# Mutating a minibinder against a phage replication protein A domain

The surface this minibinder covers is a patch of valine-rich beta strands with an exposed backbone edge, next to a polar helical stretch. It belongs to the replication protein A C-terminal domain-containing protein of Salicola phage SCTP-2, and the sequence shown may be just one domain of that protein.

Target sequence: MTNETTQTQTQTVTATRRGRPLSTKGRKARNAVLRILNSEQGTQGVTAKDIARQGKMSATAVRNRLNALERAGKVVKVGVRKSDGKGRPQAVYVKA

Starting binder, 68 residues: PLPELSDSMFRKFAEIIRGVEDALRHRPGLSPETRQRLRDLKREAYAASRQGDEAGLDRTIAELRAEL

Co-folded model of the target and the binder:
């Protein structure tokens, strides 16, 4: 008798470390970030905070997507600005 | 270390990008050479912004107006 059921349940948790495929939520977050960057307002430069507000997303999710896009060469930073004139300056992103 | 963009610099940067993107999107009769020039002006604006070079943005605006 052979056991066909091995660590299948544990294998689905962490198959990759780098380059892991985005989840459905991750793909939706990336697509929302790209849509805002491609909008009329976004082509002129936006911060992660601006994107999070407009897309109704967490700033952390937006920063994660922007970091990945920057590593892929799809966005660049062009300076920093204070969002709404207050707080710590944040990077301003545009499409590459 | 990226520079903090003044309101004036950000406004100039946005003017350049809007002008370039609008022309590329809505002017189908542009020559390939002009289209490449517009893309180059966008890259110039990126570089000037990253360097804190407001005079560079002013020059890029003038060049854009001459192309259009």

The binder's N-terminal loop runs along target Lys77 to Val80. Its first helix lies against target Thr43, Gln44, Val78, Arg81 and Val94, while its second covers target Val76 to Val78 and Val94 to Ala96. All structures and binding effects here are model predictions, so experiments might show something different.

Each variant is made from, and compared with, the parent, meaning the best design so far. Mutations always refer to the binder.

Variant 1. The mutation p.Phe10Met replaces a first-helix ring that rests against target Arg81. Computed binding goes down sharply. The variant has no reliable placement on the target, so its contacts cannot be read. A flat ring may suit the face of an arginine better than a flexible methionine does.

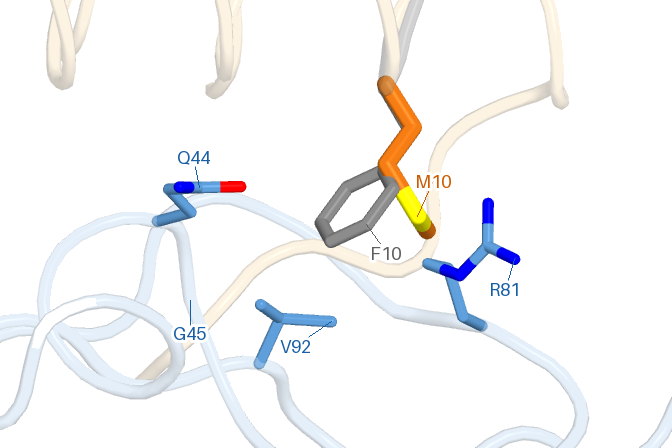
Close-up of p.Phe10Met laid onto the parent's pose, with the old side chain gray, the new one orange, and target Gln44, Gly45, Arg81 and Val92 blue. Each close-up shows one of several predicted models, with close polar atoms joined by dashes; the text counts only contacts that most of the models share.

Variant 2. In p.Glu4Arg + p.Leu5Ile + p.Phe10Trp, the loop and first helix change together. Binder Glu4 touches target Val80, binder Leu5 lies on target Gly79 and pairs backbones with Val80, and binder Phe10 meets target Arg81. Computed binding falls far below the parent's. No dependable pose emerges, and the loss cannot be divided among the charge reversal, the shifted branch and the larger ring.

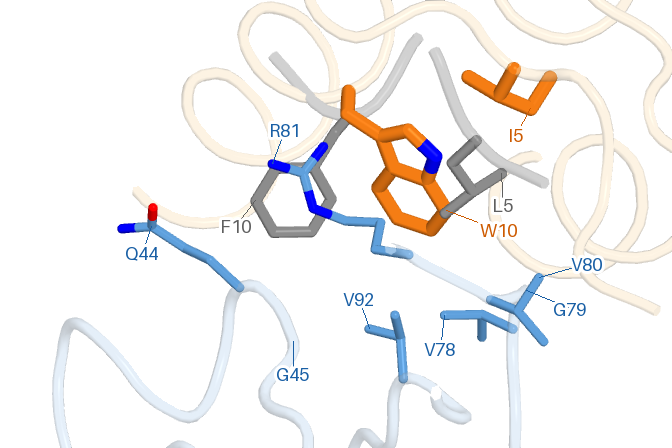
p.Phe10Trp and p.Leu5Ile laid onto the parent's pose, near target Val78 to Arg81.

Variant 3. Binder Leu2, in the loop, sits against target Lys77 and Gly79, and p.Leu2Ile swaps it for its isomer. The result is a large drop in computed binding. Isoleucine touches the same residues, so the contacts do not explain it. Possibly a branch next to the backbone hinders the loop's fit along the strand.

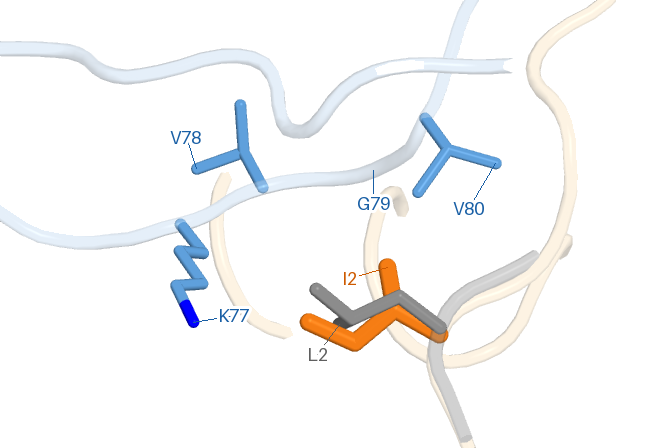
p.Leu2Ile beside target Lys77, Val78, Gly79 and Val80.

Variant 4. The set p.Leu5Val + p.Asp7Glu + p.Ser49Phe spans the loop and both contacting helices. Binder Leu5 lies along target Gly79 and Val80, binder Asp7 grazes target Arg81, and binder Ser49 touches target Val78 and hydrogen-bonds to its backbone. Computed binding goes down steeply, leaving no trustworthy pose. A phenyl ring may be too large for the serine's space, though the other mutations could matter as much.

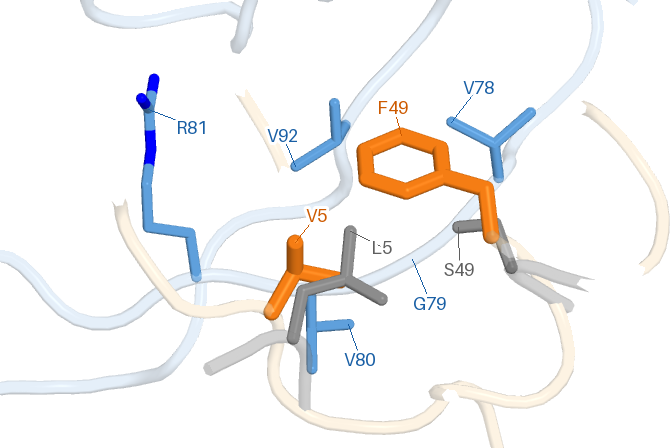
p.Leu5Val and p.Ser49Phe with target Val78 to Arg81 and Val92.

Variant 5. On the second helix, p.Arg50Gln changes an arginine that hydrogen-bonds to the backbone of target Lys77 and leans on target Val78. Computed binding goes up, and this variant becomes the parent. Glutamine keeps both interactions, so the contacts alone give no reason. One inference is that a neutral amide does the same job without putting positive charge near the target's lysine.

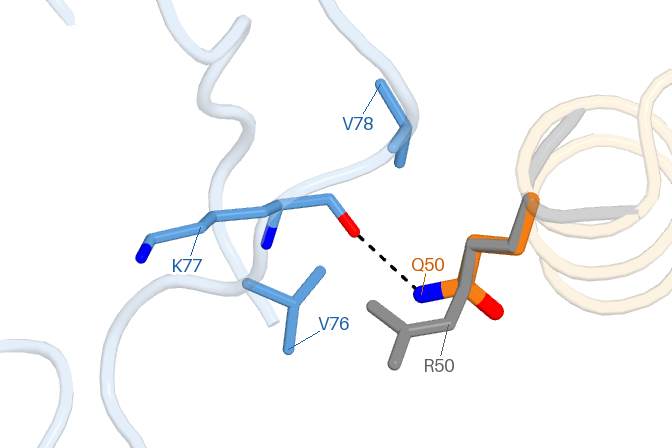
p.Arg50Gln next to target Val76, Lys77 and Val78.

Variant 6. The mutation p.Glu21Arg reverses the charge of a first-helix residue that has no lasting contact with the target. Computed binding stays about level, and the parent is kept. The arginine reaches target Thr43 and hydrogen-bonds to the backbone of target Asn38. The cost of immobilizing a long, well-solvated side chain may cancel what those contacts offer.

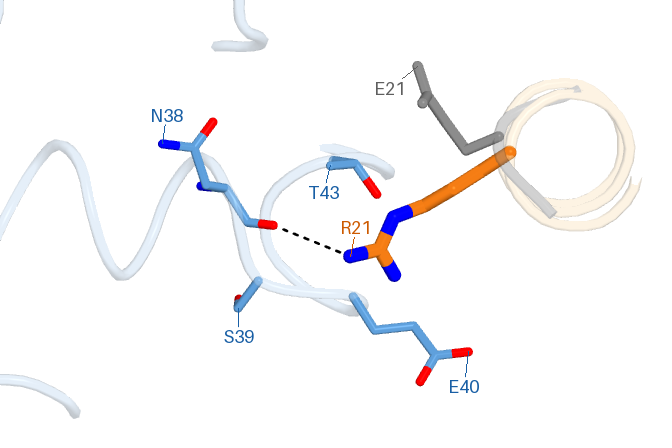
p.Glu21Arg with target Asn38, Ser39, Glu40 and Thr43.

Variant 7. Here the mutations are p.Pro3Val + p.Leu5Trp + p.Ile17His. Binder Pro3 and Leu5 pair backbones with target Val80, the leucine also covers target Gly79, and binder Ile17 meets target Thr43. Computed binding drops a long way. The backbone pairing survives, tryptophan adds contact with target Val78 and Val92, and histidine bonds to the backbone of target Thr43 and reaches target Val94. Binder Ser49 loses its bond to the target Val78 backbone, while the tryptophan gains one. The added contacts may come at the price of crowding or of burying a polar ring, but no mutation is isolated.

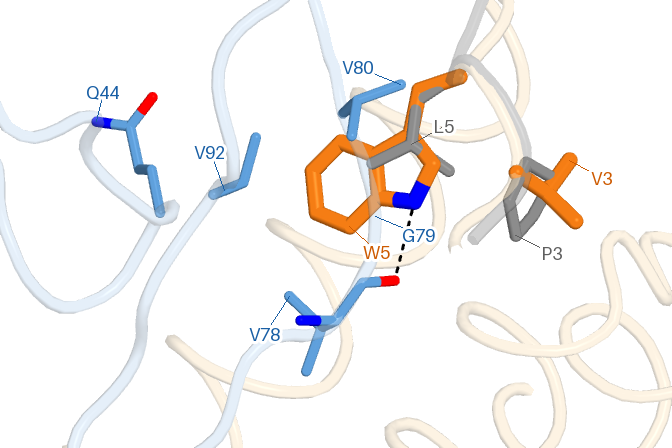
p.Leu5Trp and p.Pro3Val near target Val78, Gly79, Val80 and Val92.

Variant 8. With p.Ser49Ile, the binder gives up a small residue that nestles against target Val78 and bonds to its backbone. Computed binding goes down. Isoleucine still touches that valine but lacks the hydrogen bond, and binder Phe13 and Tyr46 both lose contact with it. Although the first helix gains contacts elsewhere, the branched side chain seems to crowd its neighbors off a central hydrophobic spot.

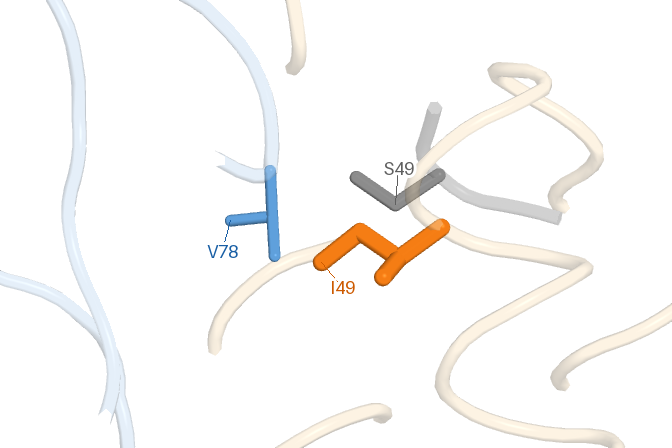
p.Ser49Ile against target Val78.

Variant 9. The combination p.Asp7Glu + p.Arg18Thr + p.Ser49Val alters polar residues. In the current parent, binder Asp7 forms a salt bridge with target Arg81, binder Arg18 brushes target Gln44, and binder Ser49 bonds to target Val78. A steep fall in computed binding follows. Glutamate loses the salt bridge, threonine remains marginal, and valine touches target Val78 without a hydrogen bond. The valine may repeat isoleucine's problem at this position, but its share is unknown.

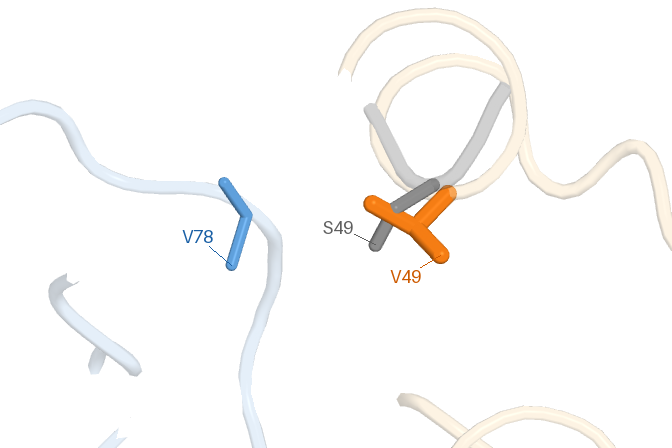
p.Ser49Val beside target Val78.

Variant 10. In p.Leu5Gln + p.Phe10Val + p.Ser49Ala, the outgoing leucine lies along target Gly79 and Val80, the phenylalanine on target Arg81, and the serine on target Val78. Computed binding goes far down, and the binder's position becomes uncertain. Making the loop more polar while removing a ring and a hydroxyl plausibly takes away too much support at once.

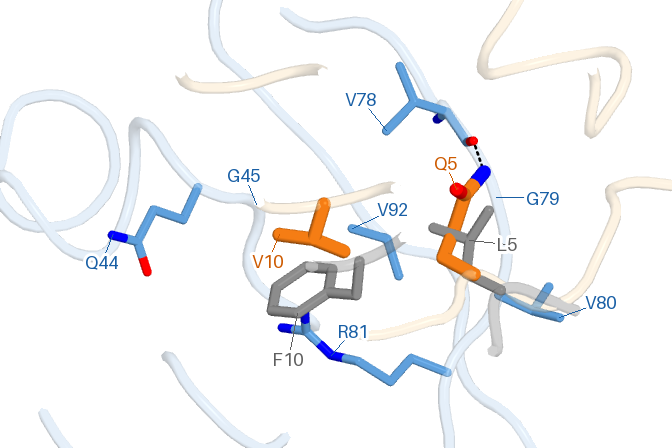
p.Leu5Gln and p.Phe10Val with target Gln44, Val78 to Arg81 and Val92.

Variant 11. The mutations p.Phe10Trp + p.Phe13Asn + p.Gln50Ile replace, in order, the ring on target Arg81, the ring on target Val78 and Val94, and the amide bonded to the backbone of target Lys77. Computed binding declines heavily, with no credible pose to inspect. Asparagine is probably a poor partner for valines, and isoleucine's side chain cannot hydrogen-bond, but neither effect is separated from that of the tryptophan.

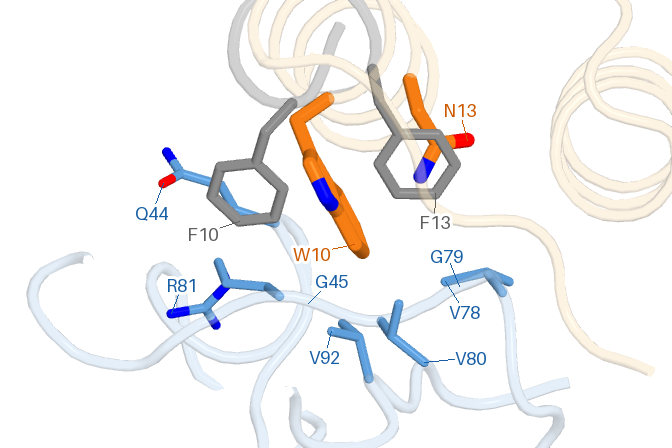
p.Phe10Trp and p.Phe13Asn near target Gln44, Val78, Arg81 and Val92.

Variant 12. Binder Phe13 reaches from the first helix to target Val78 and Val94, and p.Phe13Leu makes it smaller while keeping it nonpolar. Computed binding rises, so the mutation joins p.Arg50Gln in the parent. Leucine retains only target Val78, but binder Phe10 now reaches target Val92, binder Ala14 target Thr43, and binder Ile17 target Val94. The smaller side chain apparently lets the helix settle more closely. Binder Ser49 loses its hydrogen bond, which suggests that this bond is dispensable.

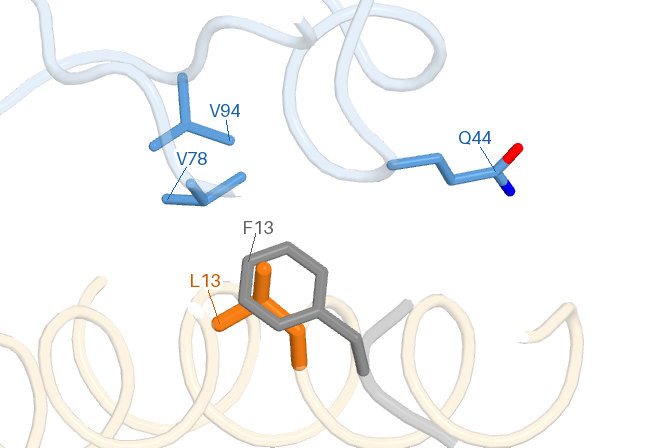
p.Phe13Leu among target Gln44, Val78 and Val94.

Variant 13. Both contacting helices change in p.Ala14Gly + p.Glu21Arg + p.Tyr46Ile. Binder Ala14 rests on target Thr43 and Gln44, and binder Glu21 has no steady partner. Binder Tyr46 covers target Val76, Val78, Val94 and Ala96 and bonds to the backbone of target Lys95. Computed binding goes up, and all three mutations are carried forward. Glycine hardly meets the target, isoleucine keeps the valines, and arginine bonds to the backbone of target Asn38 and forms a salt bridge with target Glu40. Binder Arg18 gains a hydrogen bond to target Thr43, and binder Lys42 one to the backbone of target Lys95. Smaller side chains may bring these polar groups within reach. Since p.Glu21Arg alone makes little difference in an earlier parent, any benefit from it probably depends on its surroundings.

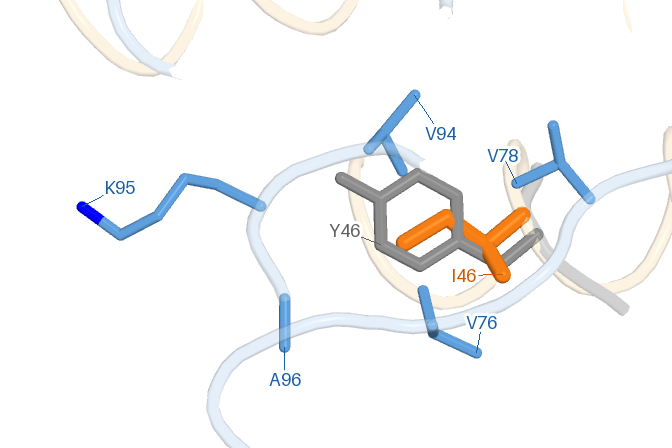
p.Tyr46Ile with target Val76, Val78, Val94, Lys95 and Ala96.

Variant 14. The mutation p.Arg11Ser shortens a first-helix residue that only skims target Gln44. Computed binding is essentially unchanged, and the parent stays. Serine is just as peripheral, suggesting that neither length nor charge matters much here.

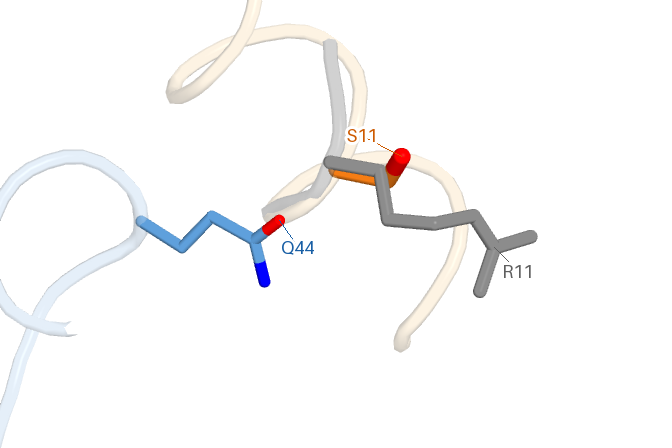
p.Arg11Ser near target Gln44.

Variant 15. Binder Gly14 makes only glancing contact with target Thr43 and Gln44, and p.Gly14Asn gives it a polar side chain. This sends computed binding down. Asparagine presses on target Gln44 and bonds to the backbone of target Gly45, and binder Asp7 gains a salt bridge with target Arg81. However, binder Phe10 leaves target Val92, and binder Arg21 loses its salt bridge with target Glu40. The extra bulk may tilt the helix into a less favorable fit.

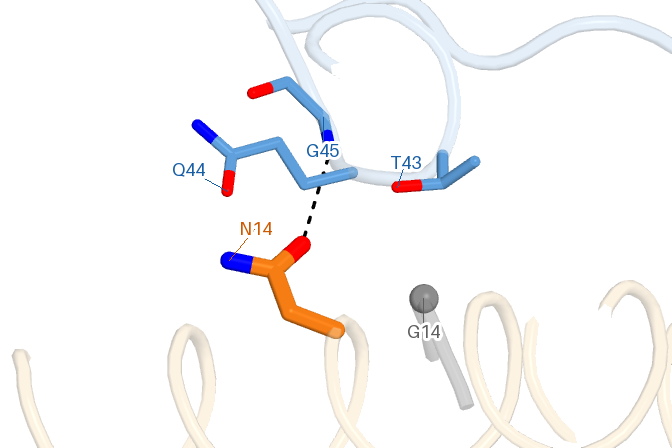
p.Gly14Asn beside target Thr43, Gln44 and Gly45.

Variant 16. In the loop, p.Leu2Tyr puts a ring where leucine lies against target Lys77 and Gly79. Computed binding holds roughly steady, so leucine is retained. Tyrosine touches the same residues. Set beside p.Leu2Ile, this suggests that the position tolerates size more readily than branching next to the backbone.

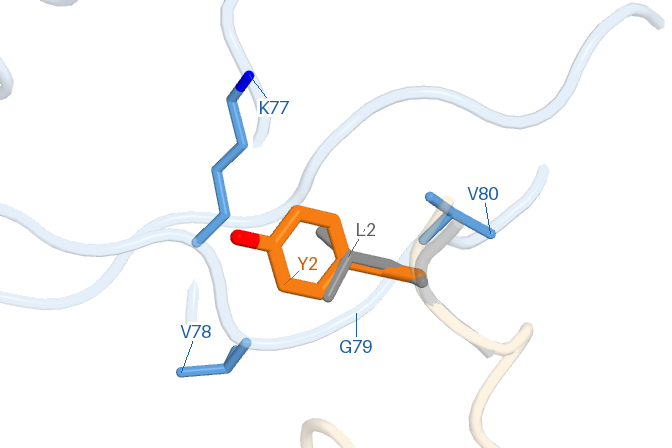
p.Leu2Tyr along target Lys77 to Val80.

Variant 17. Binder Pro3 shares a backbone hydrogen bond with target Val80, and p.Pro3Leu removes its rigid ring. There is no clear change in computed binding, and the mutation is not kept. The bond persists, binder Leu2 gains contact with target Val80 and Ala91, and binder Ser49 slips off target Val78. This position probably contributes mainly through its backbone.

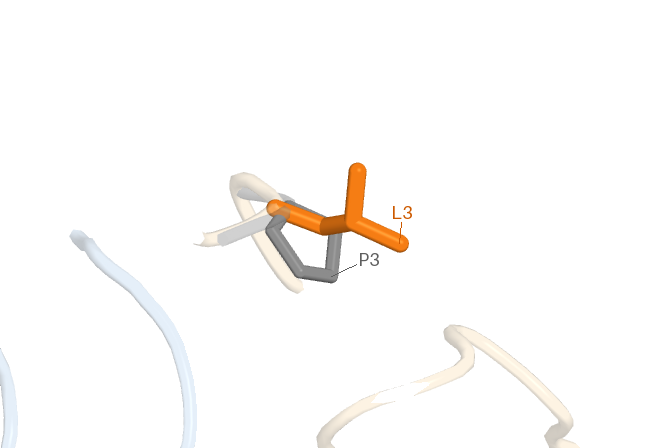
p.Pro3Leu, with no target residue close enough to be drawn.

Variant 18. The mutation p.Leu13Tyr returns an aromatic ring to the spot where leucine touches target Val78. Computed binding goes down markedly. Tyrosine lies on target Gln44 and Val94 instead, and binder Ile17 loses target Val94. Binder Arg18 loses its hydrogen bond to target Thr43, although binder Arg21 gains one. Together with leucine's advantage over phenylalanine, this suggests that a ring is too bulky for the closest fit here.

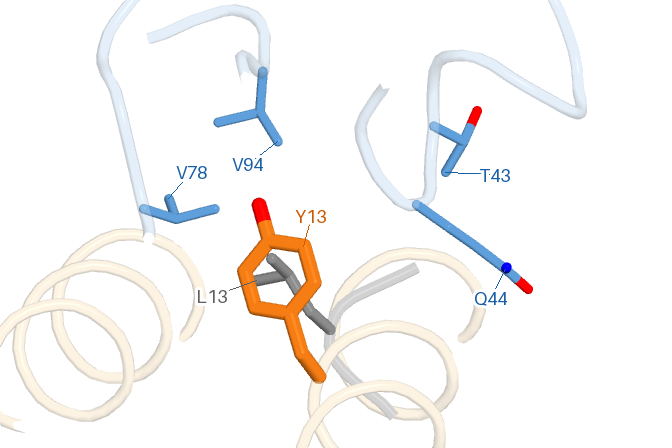
p.Leu13Tyr with target Thr43, Gln44, Val78 and Val94.

The best design overall is variant 13, which carries p.Phe13Leu + p.Ala14Gly + p.Glu21Arg + p.Tyr46Ile + p.Arg50Gln. Its computed binding is far above that of the starting binder, and its interface is predicted with confidence.

Final binder: PLPELSDSMFRKLGEIIRGVRDALRHRPGLSPETRQRLRDLKREAIAASQQGDEAGLDRTIAELRAEL

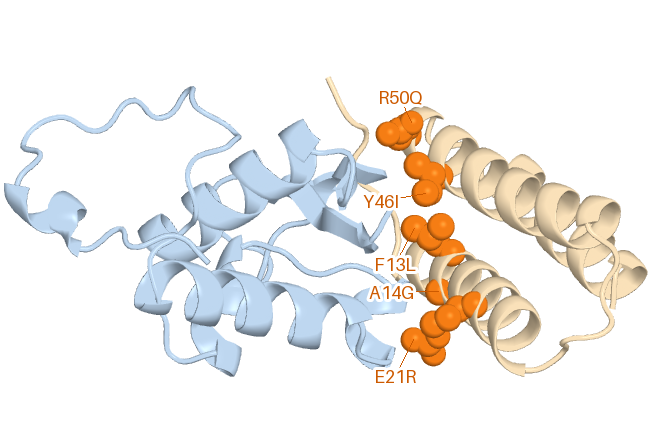
The whole final complex, with the target pale blue, the binder pale orange, and side chains that differ from the start as orange spheres.

On the target's Val76, Val78 and Val94, the predictions favor medium-sized aliphatic side chains, supplied by binder Leu13, Ile17 and Ile46. The evidence is clearest for Leu13, since Ile46 arrives with other mutations. Beside this core, they favor small residues at binder positions 14 and 49, and glutamine at binder position 50 to bond with the target's strand backbone.

Along the strand edge, the favored binder loop pairs with target Val80 through the backbones of Pro3 and Leu5, with leucine or tyrosine at position 2. Binder Phe10 covers target Arg81 and Val92. Every variant that changes binder Leu5 or Phe10 loses much computed binding, though Leu5 is never changed alone. At the polar rim, binder Arg18 and Arg21 pair with target Glu40, and binder Lys42 bonds to the backbone of target Lys95 and Ala96.

The predictions argue against isoleucine at binder positions 2 and 49, methionine at 10, aromatic rings at 13 and asparagine at 14. They favor side chains that leave room for their neighbors to reach the target, because a new contact can displace others that matter more.